# A nanobody against a Listeria grayi ABM domain-containing protein

Target sequence: MIFIQARLTVKTEKIDTFVEKAQSLIAASTAETGNVRYELVKAVDQPNVFYMLEQWQDAAAVASHNESAHFKGFSEQSAILLEANPEITLLQPLKEGNN

Starting nanobody (VHH): QVQLVESGGGLVQAGDSLRLSCAASGRIFFPGSMGWFRQALGKEREFVAVINWLEDRTYYTDSVKGRFTISRDNAKNTVYLQMNSLKPEDTAVYYCARSYNPLATPDNFGSAVDYWGQGTQVTVSS

Computed backbone of the complex, before any changes:
């Protein structure tokens, strides 16, 4: 189980376009076999800051997502939409303790 | 869209050290796993080392284990290859590579490379 948080700082004048394109990305990404979660959330105190919250079954699922046409298409448009590269955090569940 | 630029190559003597750098430029949407391949004259390109993105785990081809160390600086989008105890058989063009697989291993790194550098020459004289 792999968790990804992508912090996206959007150009203020591009927010509506960004949300529209992100909705298409979300729809395609949630249809992928290994996807558990793909959700866009907004920072309450920073109107141009968004997070994509992702959960994937394994690394093969993440690799397939990164190779997909919908992800590559969105990534190509991000130069126009974003102020900077995404800040991406990868997380894994803590190992369950032995009894 | 992403460009990988290697530096730090050169001519050295057997037993010397070199540090290769590979800087990634352009809009980097997903960092990926990064690593190095090399190609000696008249030979096919071969895997040298990879550092995967998810766990920062490193892997090396057998002939460089204990002598080479791969590392990266995510703030600079740069990967390094510290090459110690160089041998004439290490002479090659060294290529930086980036893979879309966040858990690259030696067996799957090359097939998942989406960006290649132009290469830097390392020559080790006896």
């Amino acid at each position: 189980m792999i968790f990804i948080q992508a912090r996206l700082t959007v150009k203020t004048e591009k927010i509506d376009t960004f949300v529209e394109k992100a909705q298409s990305l979300i729809a395609a990404s949630t249809a992928e076999t290994g996807n558990v979660r793909y959700e866009l959330v907004k920072a309450v105190d920073q109107p141009n800051v968004f997070y994509m919250l992702e959960q994937w079954q394994d690394a093969a699922a993440v690799a397939s997502h990164n190779e997909s046409a919908h992800f590559k298409g969105f990534s190509e448009q991000s130069a126009i939409l974003l102020e900077a590269n995404p800040e991406i955090t990868l997380l894994q569940p803590l190992k369950e303790g032995n009894n | 869209q992403v460009q990988l630029v290697e530096s730090g190559g050169g001519l050295v003597q057997a037993g010397d050290s070199l540090r290769l750098s590979c800087a990634a430029s352009g809009r980097i949407f997903f960092p990926g796993s990064m690593g190095w391949f090399r190609q000696a004259l008249g030979k096919e390109r071969e895997f040298v080392a990879v550092i995967n993105w998810l766990e920062d785990r490193t892997y090396y081809t057998d002939s460089v284990k204990g002598r080479f160390t791969i590392s990266r600086d995510n703030a600079k989008n740069t990967v390094y290859l510290q090459m110690n105890s160089l041998k004439p058989e290490d002479t090659a063009v060294y290529y930086c590579a980036r893979s879309y697989n966040p858990l690259a291993t030696p067996d799957n790194f090359g097939s998942a490379v989406d960006y290649w550098g132009q290469g830097t020459q390392v020559t080790v004289s006896s």

Numbering is sequential along each chain, without an antibody scheme. The site spans target helices bearing Asn66, Phe71 and Phe74, strands bearing Ile88 and Leu90, and the loop from Leu82 to Pro86. Initially, the binder's CDR1 touches all three regions, CDR2 rests on the strands, and CDR3 meets the helical surface.

All structures and binding effects here are computed rather than observed. Each variant is made from, and compared with, the best design so far.

## CDR1 along the helices

Problem: Is F29I a favourable mutation for binding?

Solution: No, it is predicted to be unfavourable. Binder Phe29 lies against target Phe71, Phe74, Ser75, Ser78, Leu82 and Pro86. The Ile29 variant cannot be placed reliably, so its contacts are unknown, but a short, branched side chain may suit this aromatic patch poorly.

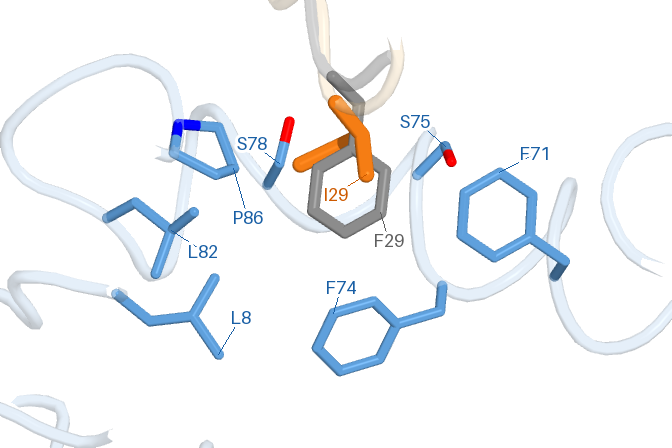
F29I is shown with the old side chain gray, the new one orange, and target residues, including Phe71 and Phe74, blue. Dashes in these pictures mark polar contacts in a single prediction; the description keeps to bonds found in a majority of the models.

Problem: Is complex formation favoured or disfavoured by R27Y?

Solution: Favoured, according to the prediction. Binder Arg27 touches target Ala79 and Ala84. Tyr27 packs against Ser78, Ala79 and Pro86 and hydrogen-bonds to Ser78. A ring with a polar tip probably suits this uncharged surface better than a flexible cation. R27Y is carried forward.

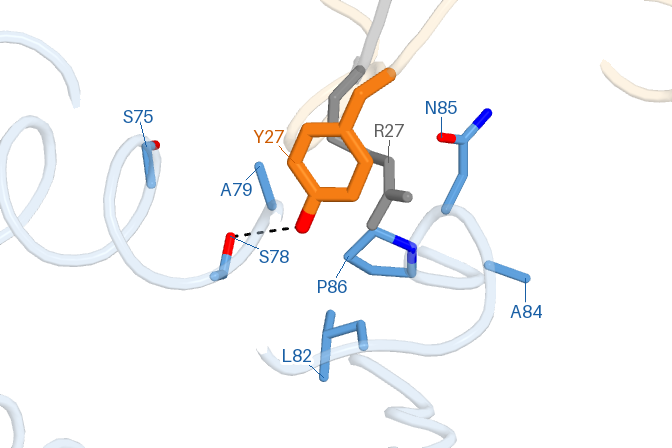
R27Y appears beside target Ser78, Ala79 and Pro86.

Problem: Is P31I favourable or unfavourable for binding?

Solution: Neither; it looks neutral in the model. Binder Pro31 touches target Ile88, and Ile31 adds Phe71 and Asn66, including a backbone hydrogen bond to Asn66. However, the pose shifts and hydrogen bonds to target Ser78 and Asn85 disappear, perhaps cancelling the gain. Pro31 stays.

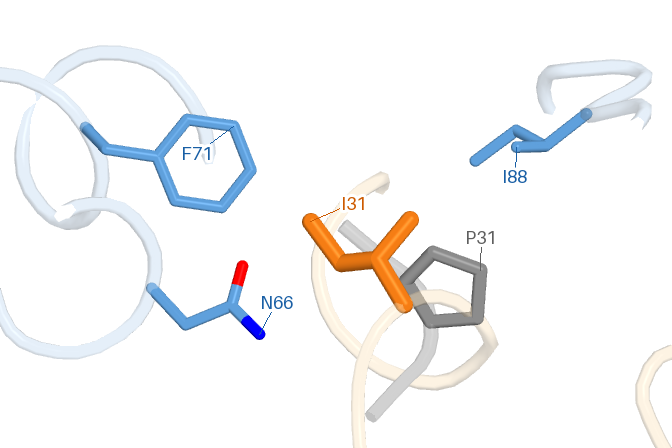
P31I is shown with target Asn66, Phe71 and Ile88, the old binder overlaid on the new pose.

Problem: Does F30L make this a weaker binder?

Solution: Yes, it is predicted to be weaker. Binder Phe30 contacts target Asn66, Phe71 and Ile88, whereas Leu30 loses Ile88. The ring may be needed to span helix and strand in this pose.

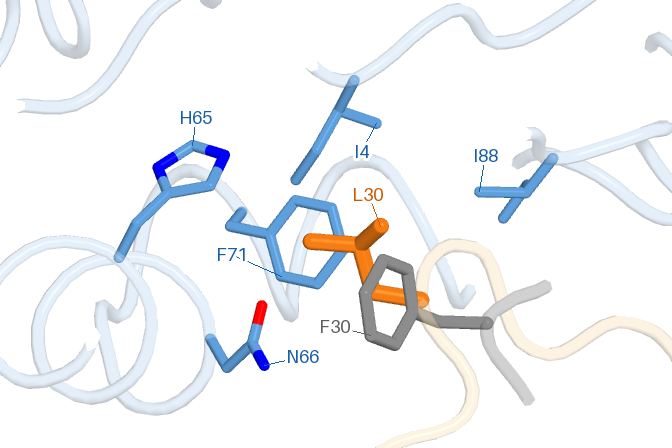
F30L appears with target Asn66, Phe71 and Ile88.

Problem: Does the F29N variant represent an improvement in binding?

Solution: No, a predicted regression. Binder Phe29 contacts target Phe71, Phe74, Ser75, Ser78 and Pro86. Asn29 keeps only Phe71, and binder Tyr27 loses its hydrogen bond. A small polar amide seems a poor match for this largely nonpolar patch.

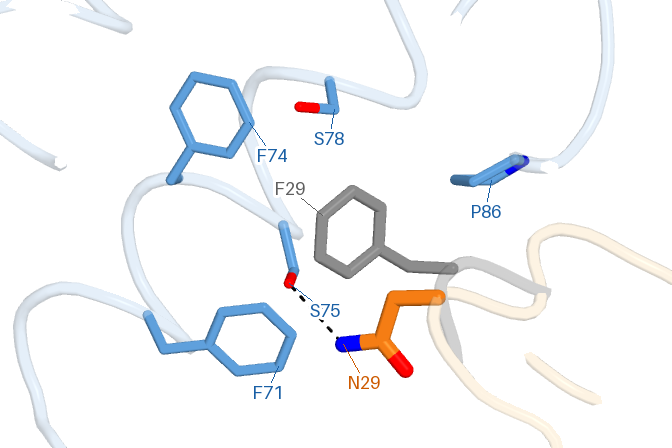
F29N is drawn near target Phe71, Phe74 and Pro86.

Problem: How does F29L affect recognition of the target?

Solution: Predicted recognition suffers. Binder Leu29 retains target Phe71, Ser75 and Pro86 but loses Phe74 and Ser78. Taken with the isoleucine result, this suggests that hydrophobicity alone cannot replace the ring's size and flat shape. Phe29 stays.

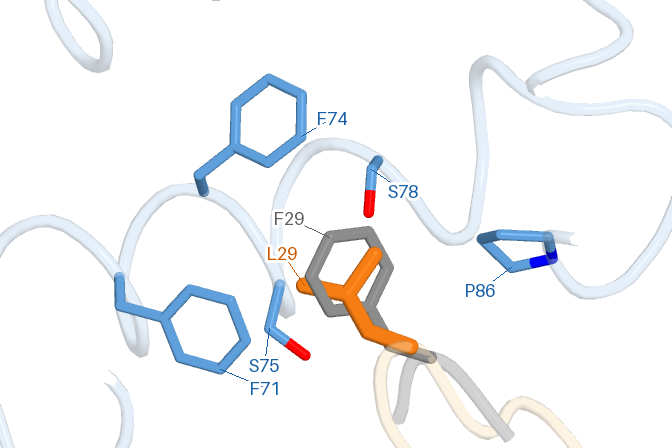
F29L appears with target Phe71, Phe74 and Ser78.

## CDR2 on the strands

Problem: Is W53I a favourable mutation for binding?

Solution: It is computed to be neutral. Binder Trp53 covers target Ile88 and Leu90, while Ile53 reaches only Leu90. Other contacts come and go, and gains such as binder Pro102 against target Leu90 may compensate. Trp53 is retained.

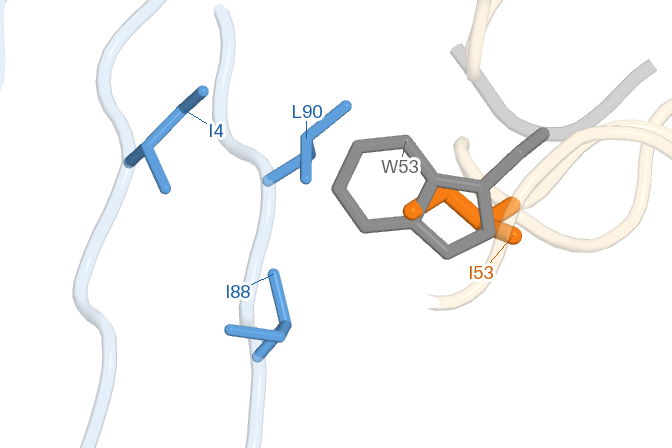
W53I is shown beside target Ile4, Ile88 and Leu90.

## CDR1 beside the target loop

Problem: Does Y27Q favour or disfavour complex formation?

Solution: The model disfavours it. Binder Gln27 keeps target Ala79 but gives up tyrosine's packing against Ser78 and Pro86 and its hydrogen bond to Ser78. Glutamine can form hydrogen bonds too, but apparently lacks the broad, rigid surface that helps here.

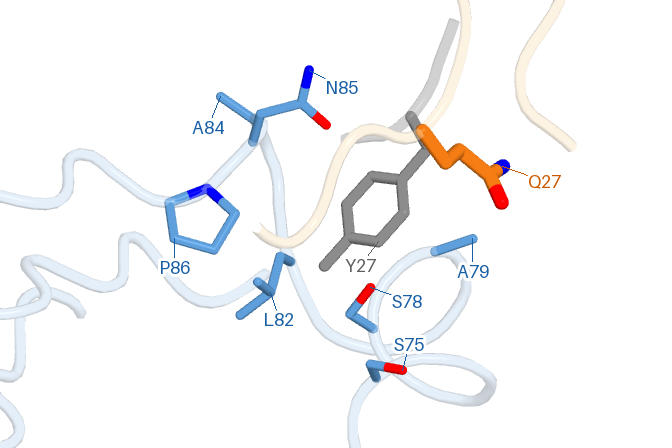
Y27Q appears near target Ser78, Ala79 and Pro86.

Problem: Is I28T favourable or unfavourable for binding?

Solution: Strongly unfavourable, by prediction. Binder Ile28 makes a backbone hydrogen bond to target Asn85, and the Thr28 variant has no dependable placement. Threonine offers the same backbone, so that contact does not explain the large loss.

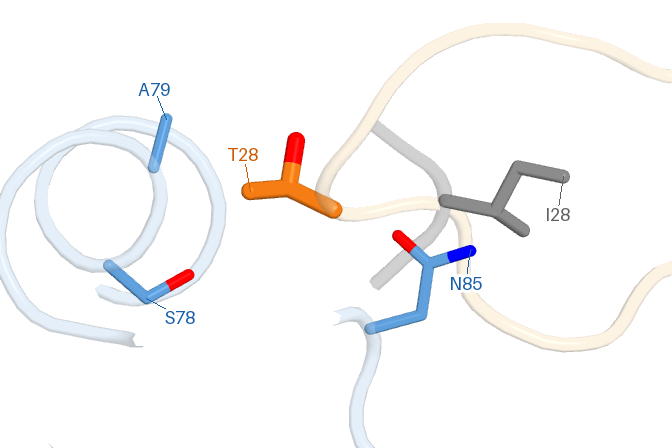
I28T is overlaid on the earlier pose, with target Ser78, Ala79 and Asn85.

Problem: Does Y27P weaken binding?

Solution: Yes, weaker binding is expected. Of binder Tyr27's partners, Pro27 keeps only target Ala79, and binder Ile28 loses its backbone bond to target Asn85. Proline may both remove useful surface and constrain the neighbouring backbone. Tyr27 stays.

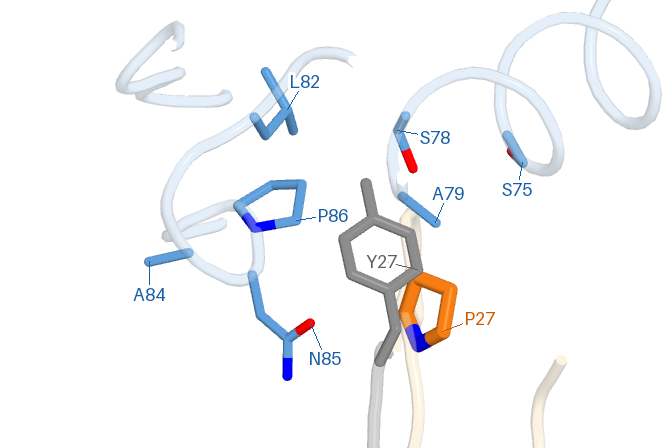
Y27P is drawn with target Ser78, Ala79 and Asn85.

Problem: Does the G26D variant improve binding?

Solution: No, it is a computed regression. Binder Gly26 grazes target Asn85, while Asp26 finds no lasting partner. Despite some gains elsewhere, the binder loses its backbone bond to target Asn85 and some packing against Ser78 and Ile88. Glycine's flexibility may help this loop settle.

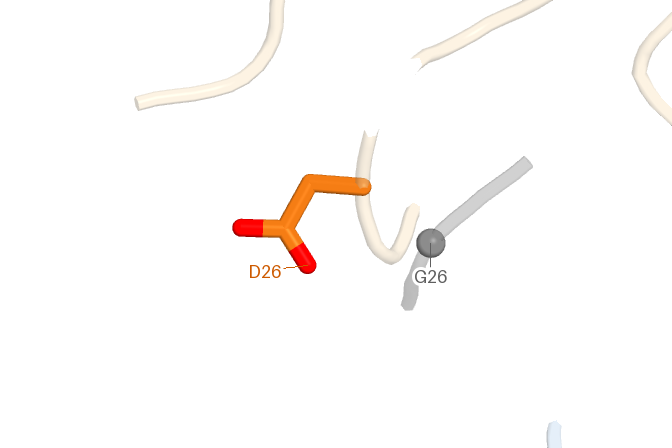
G26D is shown with no target residue close enough to draw.

## CDR1 between helix and strands

Problem: What does F30M do to recognition of the target?

Solution: Recognition suffers in the model. Binder Met30 holds target Phe71 but loses Asn66 and Ile88, and binder Tyr27 leaves target Pro86. As with leucine, a nonaromatic replacement seems unable to stand in for Phe30.

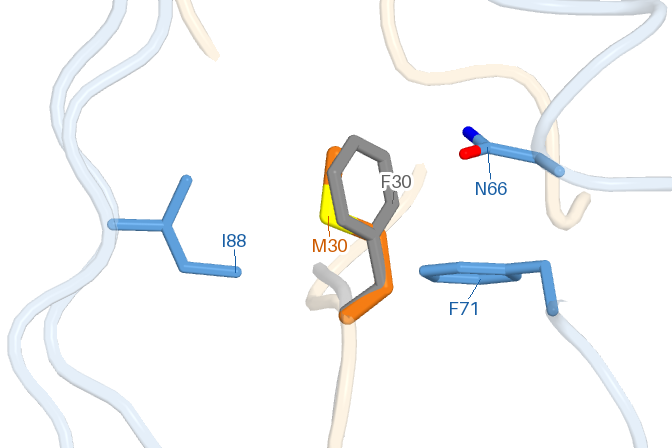
F30M appears beside target Asn66, Phe71 and Ile88.

Problem: Is P31Y a favourable mutation for binding?

Solution: Yes, it is predicted to be favourable. Where binder Pro31 touches only target Ile88, Tyr31 also contacts Ile4, Glu54, Asn66 and Phe71, with a hydrogen bond to Glu54 and a backbone bond to Asn66. The pose shifts, moving binder Tyr27 onto target Phe71, Phe74 and Ser75 and breaking the bonds to Ser78 and Asn85. Isoleucine makes a similar trade without benefit, so tyrosine's reach to Ile4 and Glu54 probably makes the difference. P31Y is carried forward.

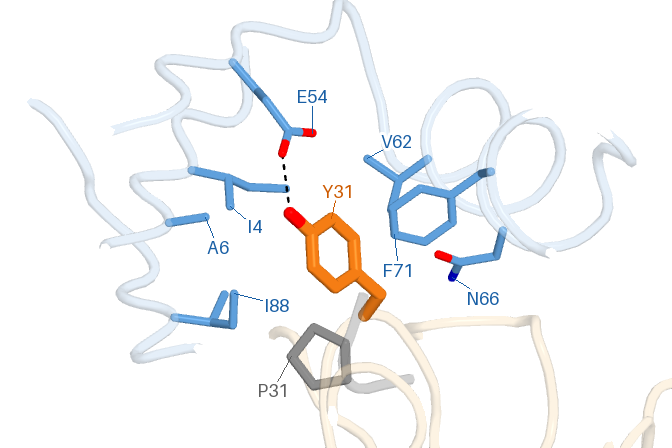
P31Y is shown with target Ile4, Glu54 and Asn66, the old binder overlaid on the new pose.

Problem: Is complex formation favoured or disfavoured by M34D?

Solution: Favoured, as modelled. Neither Met34 nor Asp34 of the binder steadily touches the target, so direct contacts do not explain the gain. The pose shifts again, with binder Tyr27 leaving target Phe71, Phe74 and Ser75 for Glu83, Ala84 and Asn85. The mutation may act through loop shape. M34D is carried forward.

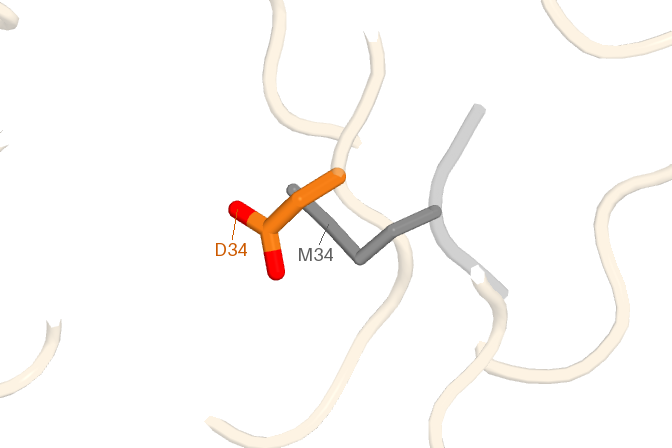
M34D is shown with no target residue near enough to include.

## CDR2 and CDR1 across the hydrophobic surface

Problem: Is L54V favourable or unfavourable for binding?

Solution: Unfavourable, by prediction. Binder Leu54 now nestles against target Ala59, Val62 and Leu90, while Val54 only brushes these and Ile2. Valine is nonpolar too, but probably too short to pack well.

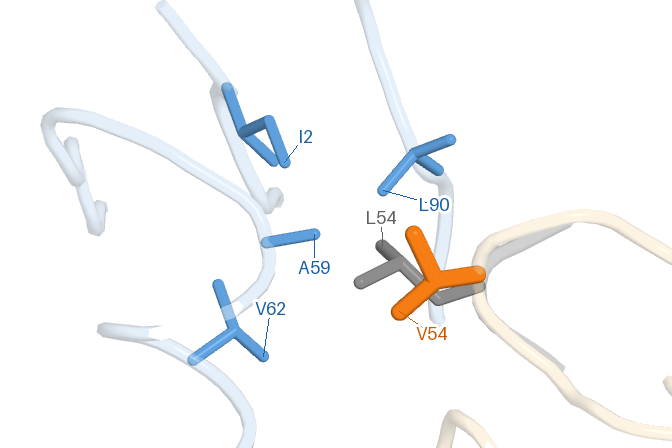
L54V appears with target Ile2, Ala59, Val62 and Leu90.

Problem: Does Y31P make this a weaker binder?

Solution: Yes, it is predicted to be far weaker. Binder Pro31 keeps target Ile88 and the backbone bond to Asn66, but loses the Glu54 hydrogen bond and packing against Ile4, Asn66 and Phe71. Binder Phe29 also loses a backbone bond to target Ser78. This supports a role for the tyrosine side chain itself.

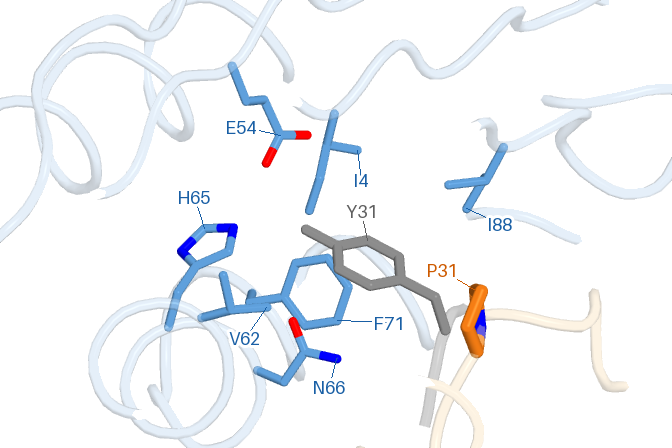
Y31P is drawn among target Ile4, Glu54, Asn66 and Phe71.

Problem: Does the F30T variant represent an improvement in binding?

Solution: No, a large predicted regression. Binder Phe30 now only skims target Ser75 and Ile88, and Thr30 skims Phe71 and Ser75. Binder Pro102 loses target Val62, but these small differences hardly explain the drop. Phe30 may support the binder's own loop structure.

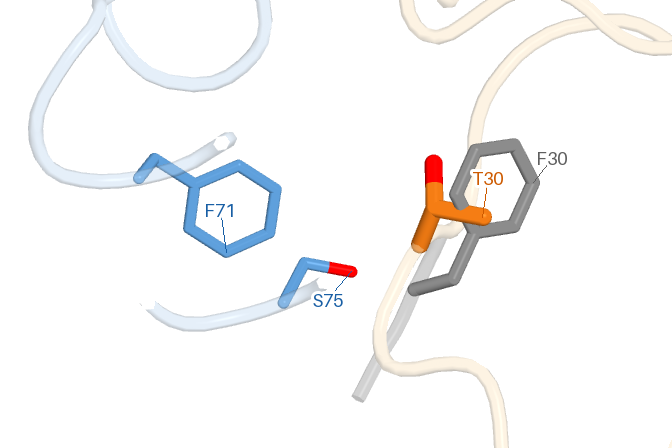
F30T appears beside target Phe71 and Ser75.

## The whole interface

The best design overall carries R27Y, P31Y and M34D. It is predicted to bind far better than the start, and its interface is modelled with confidence.

Final sequence: QVQLVESGGGLVQAGDSLRLSCAASGYIFFYGSDGWFRQALGKEREFVAVINWLEDRTYYTDSVKGRFTISRDNAKNTVYLQMNSLKPEDTAVYYCARSYNPLATPDNFGSAVDYWGQGTQVTVSS

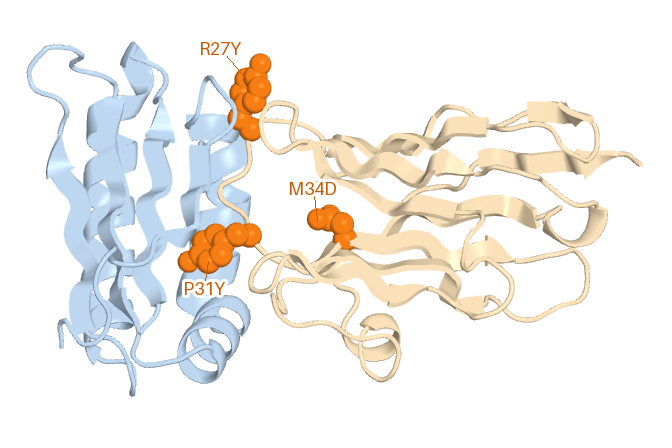
The final complex has the target pale blue, the binder pale orange, and the side chains changed by R27Y, P31Y and M34D as orange spheres.

The predictions favour an aromatic CDR1. Binder Phe29 ends up among target Ala6, Leu8, Phe71, Phe74 and Ile88. Binder Tyr31 combines hydrophobic packing with a hydrogen bond to target Glu54, and binder Tyr27 lies along the target loop. The binder's Gly26, Ile28, Phe30 and Asp34 are also preferred, possibly for their effects on loop shape.

In CDR2, leucine's reach is favoured at position 54, while position 53 tolerates isoleucine in the earlier pose. CDR3, untested by mutation, adds packing through Tyr100, Pro102 and Leu103, and a salt bridge from binder Asp114 to target Lys72.

The predictions argue against replacing the rings at binder positions 27, 29, 30 and 31 with smaller or nonaromatic side chains, shortening Leu54, or placing aspartate at 26 or threonine at 28. Even a residue with little target contact can be costly to change.